# Side-chain swaps in a minibinder against GloC

The binder covers a proline-rich surface of the bacterial hydroxyacylglutathione hydrolase GloC, made up of a helical stretch and the loops beside it. The binder itself is a 72-residue miniprotein that meets this surface with strands and loops.

Target sequence: MRVYSIPVGPLQANAYLLVGEGGRGVIVDPGGEPERILAEVQRVGLSPEAILLTHAHFDHVGAVGPLVEALGIPVYLHPADLPLYQNASQAAGRWGLWVPNPPEPTEPLYEGQHLDFGLGLEVLFLPGHAPGHVGFYKPGHLVSGDVLFRGGIGRYDLPGADPKALFSSLQKLLQLPPDTVVYPGHGPPTTLGEERAHNPYLG

Starting binder: MLSDYKVLKISKKNWRIEVELEDESDEGRKYRAIIPKADLSLLFLYPADGEIPSPLDLSEEEKERILRVAGL

Co-folded model of the target and the binder:
């Protein structure tokens, strides 16, 4: 699996291109700048089969509409984030920002789901930062969204957040192999072993 | 303590069923259930009011009751 990071929009959320067998793969968290994402899809030879969403904060979904219009691919979201997803444009407006209303999501995500797309991903339910937050895992690789960052953790003070759930989700991640590379929703990649040893929020 | 739910509306969407509920035992407080068609046991319930509500913690017994009153 090859992973390409594209920091997008005013909050610099990481959109990811996950490229697997035969150029098959997915787009994760297309938060904005749909033309830039499409150019990168073409440059790396990705044939995207789906949009996967770690969670539905506005800075992770702002380009879903334009990408569905251009590509005609399904949108995967955990149902518990549907209120956040449907409110994304209004949420952005409260911060003086704008994203378009996202289209109806096409498929649910759930704990333990297996997604092929030329990749072989497992869905991990990781609530706390958002009620429907998920991660995408395969051996050696974790797309963590906004649960774990290099040197940080996700906020738990926003609407729909739950600090108890977030710390439980963090403990779940720490059970994975320490050499697992973490591709976070913001900032640079890290490993679970690095964060276990040095992340000030993990003890 | 199980709530006394009354169904106000059922809406069928592409991959889910949405149910608007009223809890007659809690001064008519309103709720919204999101029920995935592929697995009804993955349903989520949250208050219909407030800015961005969090899903409620439901027992399997409470989930079964919501499905029953919704005719599912």
């Amino acid at each position: 699996m090859r992973v390409y990071s594209i920091p997008v929009g005013p909050l610099q959320a990481n959109a990811y291109l996950l490229v697997g067998e035969g150029g098959r793969g997915v787009i994760v968290d297309p938060g904005g700048e749909p033309e830039r994402i499409l150019a990168e899809v073409q440059r790396v030879g990705l044939s995207p089969e789906a949009i996967l969403l770690t969670h539905a904060h506005f800075d992770h979904v702002g380009a879903v509409g334009p990408l569905v219009e251009a590509l005609g691919i399904p949108v995967y979201l955990h149902p518990a984030d549907l209120p956040l997803y449907q409110n994304a444009s209004q949420a952005a407006g409260r911060w003086g920002l704008w994203v378009p209303n996202p289209p109806e999501p096409t498929e649910p995500l759930y704990e333990g789901q297996h997604l092929d797309f030329g990749l072989g991903l497992e869905v991990l339910f990781l609530p706390g930062h958002a009620p429907g937050h998920v991660g995408f895992y395969k051996p050696g690789h974790l797309v963590s969204g906004d649960v774990l960052f290099r040197g940080g953790i996700g906020r738990y003070d926003l609407p729909g957040a739950d600090p108890k759930a977030l710390f439980s989700s963090l403990q779940k991640l720490l059970q994975l192999p320490p050499d697992t590379v973490v591709y976070p929703g913001h900032g640079p990649p890290t490993t679970l072993g690095e964060e276990r040893a040095h992340n000030p929020y993990l003890g | 303590m199980l709530s006394d739910y009354k169904v106000l509306k059922i809406s069928k969407k592409n991959w889910r069923i949405e149910v608007e509920l009223e809890d007659e035992s809690d001064e008519g407080r309103k709720y919204r259930a999101i029920i995935p068609k592929a697995d009804l046991s993955l349903l989520f319930l949250y208050p219909a009011d407030g800015e961005i509500p969090s899903p409620l913690d439901l027992s399997e017994e409470e989930k079964e009751r919501i499905l029953r009153v919704a005719g599912l």

All structures and binding outcomes here are computed, not measured. Each design is made from, and compared with, the reference, meaning the best binder so far.

Design 1. Per the model, E18W, Y46F and E51R together probably lower affinity for the target. In the starting binder, Glu18 grazes target Leu82 and Gln86, Tyr46 rests on target Pro83, and Glu51 forms a salt bridge with target Arg94. The variant cannot be placed reliably. Reversing the charge opposite Arg94 is a plausible cost, but the swaps are not separated.

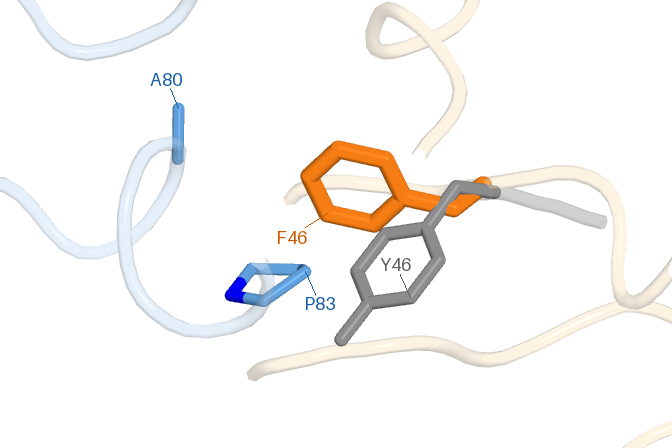
Y46F near target Ala80 and Pro83, with the old side chain in gray, the new one in orange and target residues in blue. These views use one predicted model apiece and draw its polar contacts as dashes; only those that persist from model to model count as bonds in the text.

Design 2. Versus the reference, the variant with W15F, R16Y and F44Y is probably a much stronger binder. In a binder loop, Phe15 gives up tryptophan's hydrogen bond to the backbone of target Pro105, but still lies against Pro79, Pro105, Thr106 and Pro108, and adds Glu107. On the second strand, Tyr16 trades a salt bridge with target Glu104 for hydrogen bonds to Glu104 and Gln86, while staying against Leu82. Binder Tyr44 keeps target His78 and Ala80 but leaves Pro79, and binder Asn14 now bonds to the Pro105 backbone. All three swaps are carried forward.

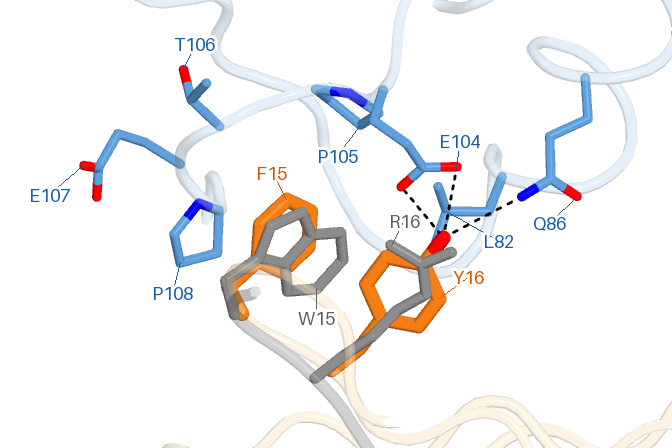
W15F and R16Y with target Leu82, Gln86 and Glu104 through Pro108.

Design 3. The expectation is that F15Y, I34L and P53W greatly weaken binding. They add a hydroxyl to the ring among the target's prolines, reshape the side chain against target Leu82, and put a bulky group where proline meets target Leu84 and Pro159. Any of these could spoil the fit, and no dependable bound structure emerges to show which.

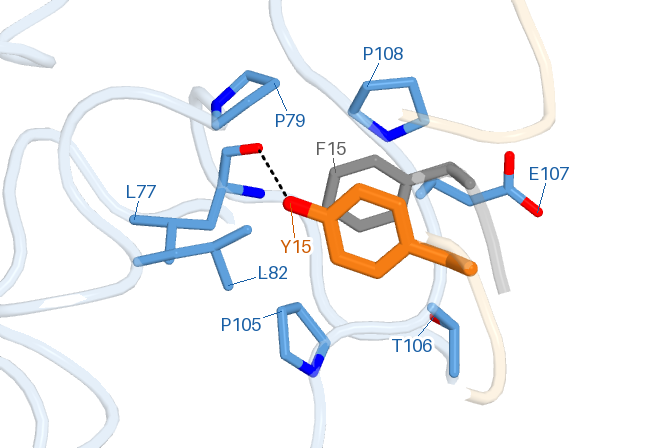
F15Y with target Leu77, Pro79, Leu82 and Pro105 through Pro108.

Design 4. If the binder is given N14S, Y44R and P53I, it is predicted to bind far worse. The swaps replace the asparagine bonded to target Pro105, the fourth-strand ring against target His78 and Ala80, and the loop proline beside target Leu84. The variant's placement is uncertain, so its new contacts are unknown.

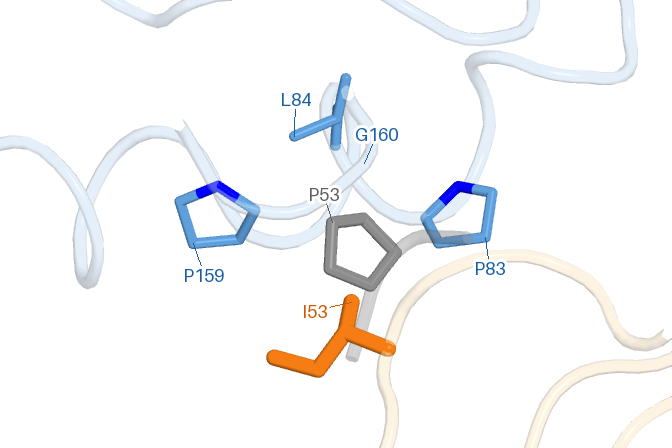
P53I, laid onto the earlier design's pose, with target Pro83, Leu84, Pro159 and Gly160.

Design 5. With L42E included, the binder is expected to outbind the reference. Neither the reference's leucine nor the new glutamate holds a lasting contact with the target from this loop, so contacts do not explain the gain. The swap is carried forward.

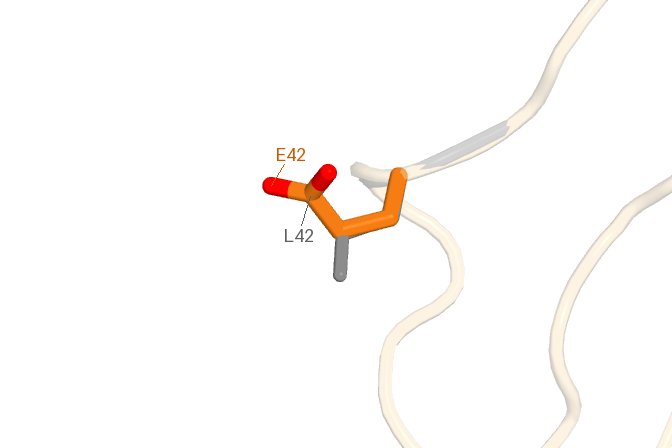
L42E, with no target residue close enough to draw.

Design 6. Per the model, F15L probably lowers affinity sharply. Binder Phe15 spans target Pro79 and the loop from Pro105 to Pro108, whereas the leucine variant finds no convincing bound arrangement. Aromatic faces stack well on proline rings, and this lone swap suggests that a smaller aliphatic group is a poor substitute.

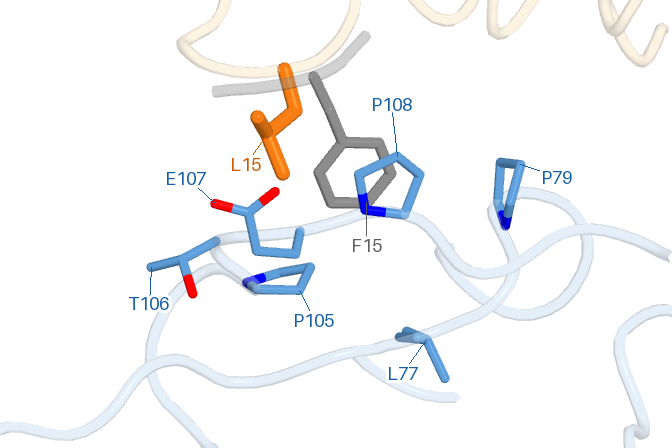
F15L with target Leu77, Pro79 and Pro105 through Pro108.

Design 7. Versus the reference, the F15W variant is predicted to be the weaker binder. Tryptophan regains its hydrogen bond to target Pro105 and also reaches Leu82. However, binder Asn14 loses target Pro105 and Thr106, and binder Arg32 comes off target Pro83. The larger ring seems to gain contacts at the expense of other residues, which suggests that W15F contributes to the gain in design 2.

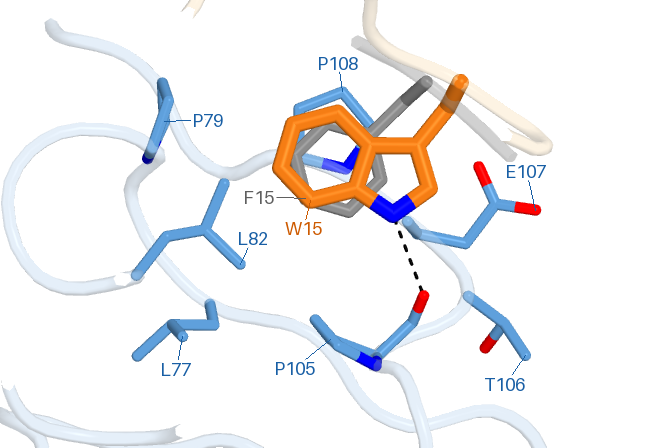
F15W with target Leu77, Pro79, Leu82 and Pro105 through Pro108.

Design 8. The expectation is that R32Q, A38K and P53G strengthen binding. On the third strand, Gln32 keeps arginine's hydrogen bond to target Gln86 but not its contact with Pro83. In a loop, Lys38 reaches target Tyr110, which alanine does not. Gly53 gives up target Leu84 and Pro159 and only brushes Gly160. Meanwhile binder Phe15, Ile34 and Ile52 gain target Leu82, Pro79 and Pro83, respectively. A longer reach at 38 or a more flexible loop at 53 may help, though neither is tested alone. All three swaps are carried forward.

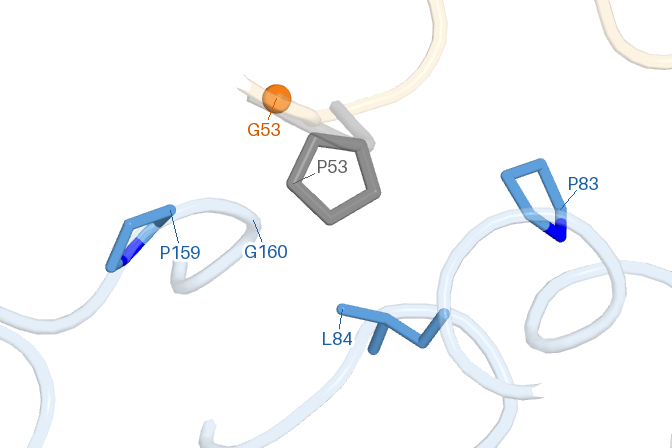
P53G with target Pro83, Leu84, Pro159 and Gly160.

Design 9. Given E18Q, the binder is predicted to bind about as well as before. On the second strand, Gln18 forms a hydrogen bond to target Gln86, which glutamate only skims. Binder Gln32 loses its own bond to that residue, and Phe15 loses target Leu82, so one partner apparently just replaces another. The swap is not kept.

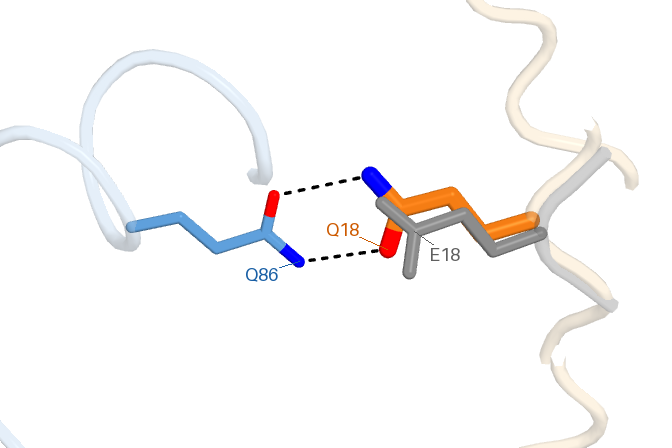
E18Q with target Gln86.

Design 10. With K38L, I52F and S54H included, the binder is expected to underperform the reference. Leu38 still meets target Tyr110, but Phe52 leaves isoleucine's place against target Pro83, Leu84 and Asn87. His54 touches target Gly160 and Asp162 without serine's hydrogen bonds to the Gly160 and Ala161 backbone. Target Glu104 also switches from binder Tyr16 to Asn14. The rings at 52 and 54 may be too bulky for this loop to sit closely.

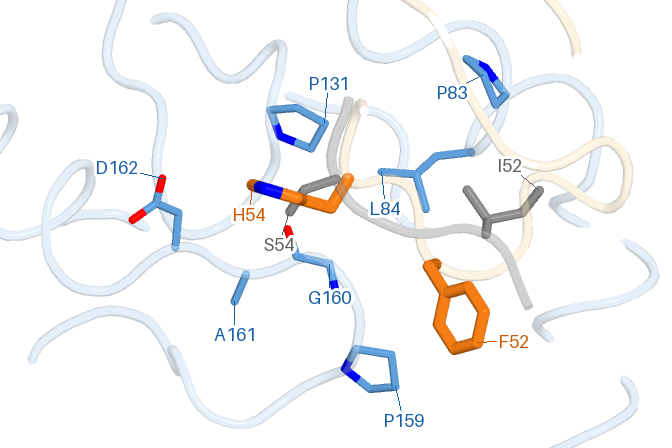
I52F and S54H with target Pro83, Leu84, Pro131 and Pro159 through Asp162.

Design 11. Per the model, F15M, Q32V and K38Y probably lower affinity by a wide margin. Met15 covers much the same patch as phenylalanine, and Tyr38 adds target Pro108 to Tyr110. Val32 cannot hydrogen-bond to target Gln86 through its side chain, and binder Ile34 loses target Pro79 and Leu82. The missing ring at 15 and the missing amide at 32 are both plausible causes.

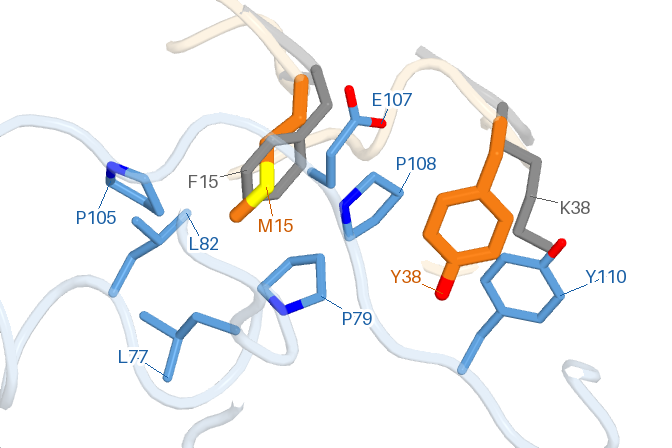
F15M and K38Y with target Leu77, Pro79, Leu82, Pro105, Glu107, Pro108 and Tyr110.

Design 12. Versus the reference, the variant with D4R, K38A and Y44F is modelled as a far weaker binder. Loop position 4 has no stable target contact with either side chain. Ala38 falls short of target Tyr110, and Phe44 shifts from target His78 to Pro79 while keeping Ala80. Binder Ile34 loses Pro79, and Ser54 loses its bond to target Ala161. These losses may add up, although an indirect effect of the charge reversal at 4 is also possible.

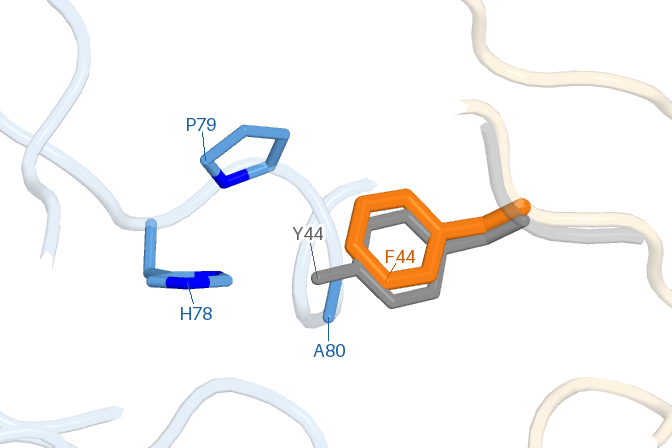
Y44F with target His78, Pro79 and Ala80.

Design 13. The expectation is that L56F leaves binding essentially unchanged. Neither side chain at this loop position engages the target consistently, so the ring presumably has nothing to act on. The reference keeps leucine.

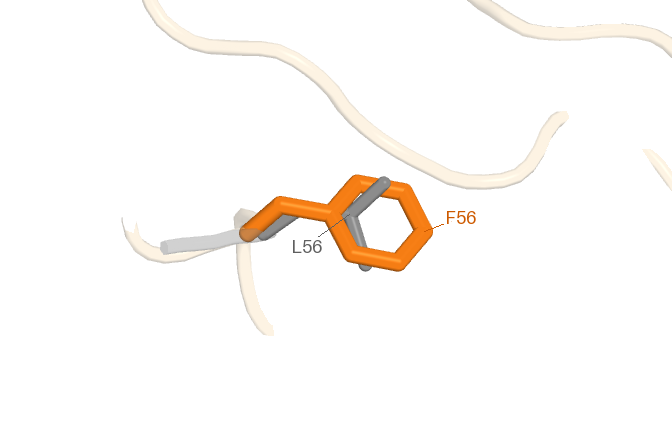
L56F, with no target residue near enough to show.

Design 14. If the binder is given Y16V, I34V and G53N, it is predicted to bind worse. Val16 touches target Pro79 and Leu82 but lacks tyrosine's hydrogen bonds to Gln86 and Glu104. Val34 exchanges target Leu82 for Pro83, and Asn53, like glycine, hardly reaches target Gly160. Binder Asn14 picks up Glu104, but Gln32 also lets go of Gln86, and the lost bonds to that target glutamine may be part of the cost.

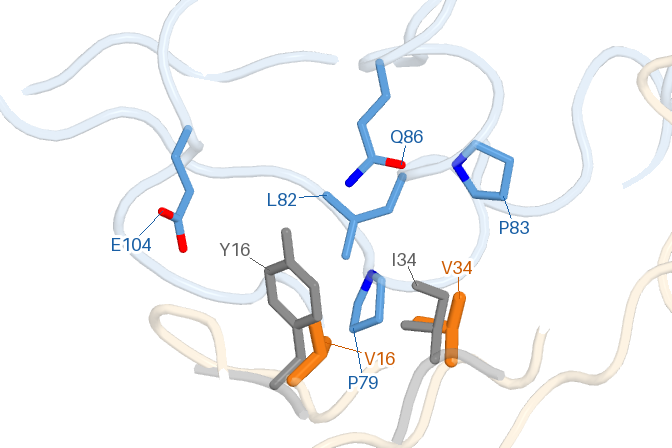
I34V and Y16V with target Pro79, Leu82, Pro83, Gln86 and Glu104.

Design 15. With Q32R, K38A and Y44F included, the binder is expected to trail the reference. Arg32 keeps the bond to target Gln86 and adds Pro83, while Phe44 adds target Pro79. Against that, Ala38 loses target Tyr110 and binder Phe15 loses target Leu82. Design 12 shares K38A and Y44F, which points to one or both without separating them.

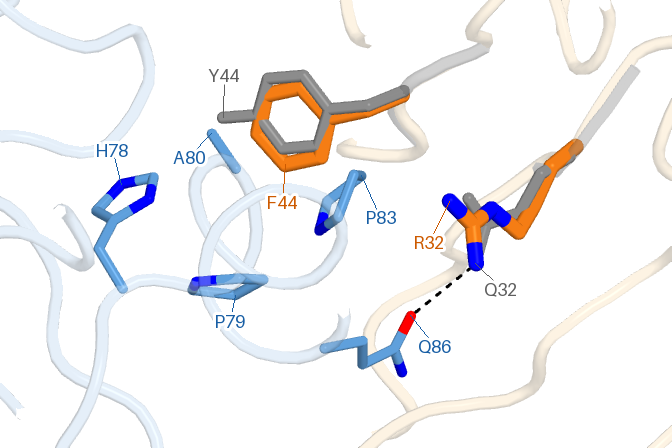
Y44F and Q32R with target His78, Pro79, Ala80, Pro83 and Gln86.

Design 16. Per the model, Y16F, I34V and Y46F probably lower affinity. All three positions keep their nonpolar contacts, but Phe16 cannot bond to target Gln86 and Glu104, nor Phe46, on the fourth strand, to the backbone of target Ala80. Binder Asn14 again takes up Glu104, and Phe15 loses target Leu82. The missing hydroxyls are a likely cause, though the shorter Val34 may contribute.

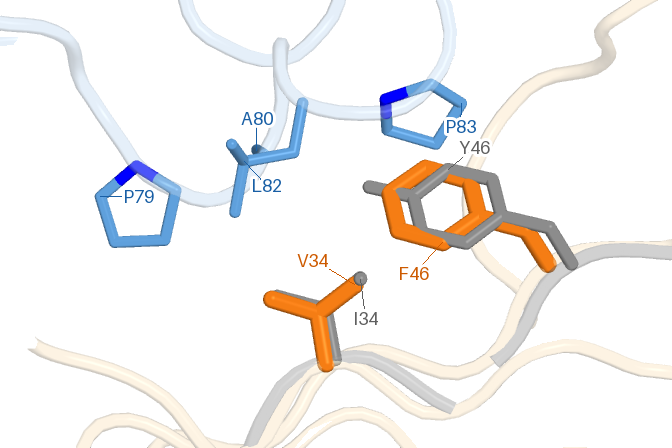
Y46F and I34V with target Pro79, Ala80, Leu82 and Pro83.

The best binder overall is design 8, which carries W15F, R16Y, R32Q, A38K, L42E, F44Y and P53G. Its interface is modelled with confidence, and it is predicted to bind far better than the starting binder.

Final binder: MLSDYKVLKISKKNFYIEVELEDESDEGRKYQAIIPKKDLSELYLYPADGEIGSPLDLSEEEKERILRVAGL

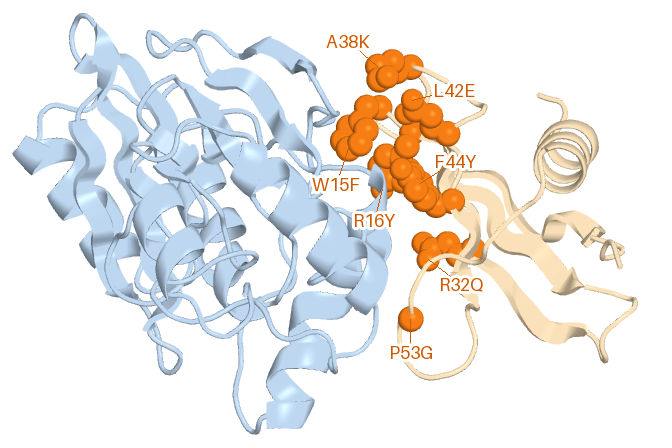
The final complex, with the target in pale blue, the binder in pale orange and side chains that differ from the start as orange spheres.

Against this surface, the predictions most clearly favor phenylalanine at binder position 15, set among target Pro79, Leu82 and Pro105 through Pro108. In single swaps, tryptophan is predicted to bind worse and leucine far worse. Glutamate at 42 is also favored over leucine on its own, for no visible reason.

The other preferences are inferred from combined swaps. The predictions favor tyrosines at binder positions 16, 44 and 46, with rings against target Leu82, His78 and Pro83, respectively. The hydroxyl at 16 can bond to target Gln86 and Glu104, and the one at 46 to the Ala80 backbone. They also favor a hydrogen-bonding side chain at 32 for target Gln86, isoleucines at 34 and 52 along the helical stretch, and a side chain at 38 long enough to reach target Tyr110. Near target Gly160, small residues fare best, with glycine at 53 and serine at 54. The predictions count against adding bulk at binder positions 52 to 54 or removing the tyrosine hydroxyls, and they show no benefit from a new contact that only displaces an existing one.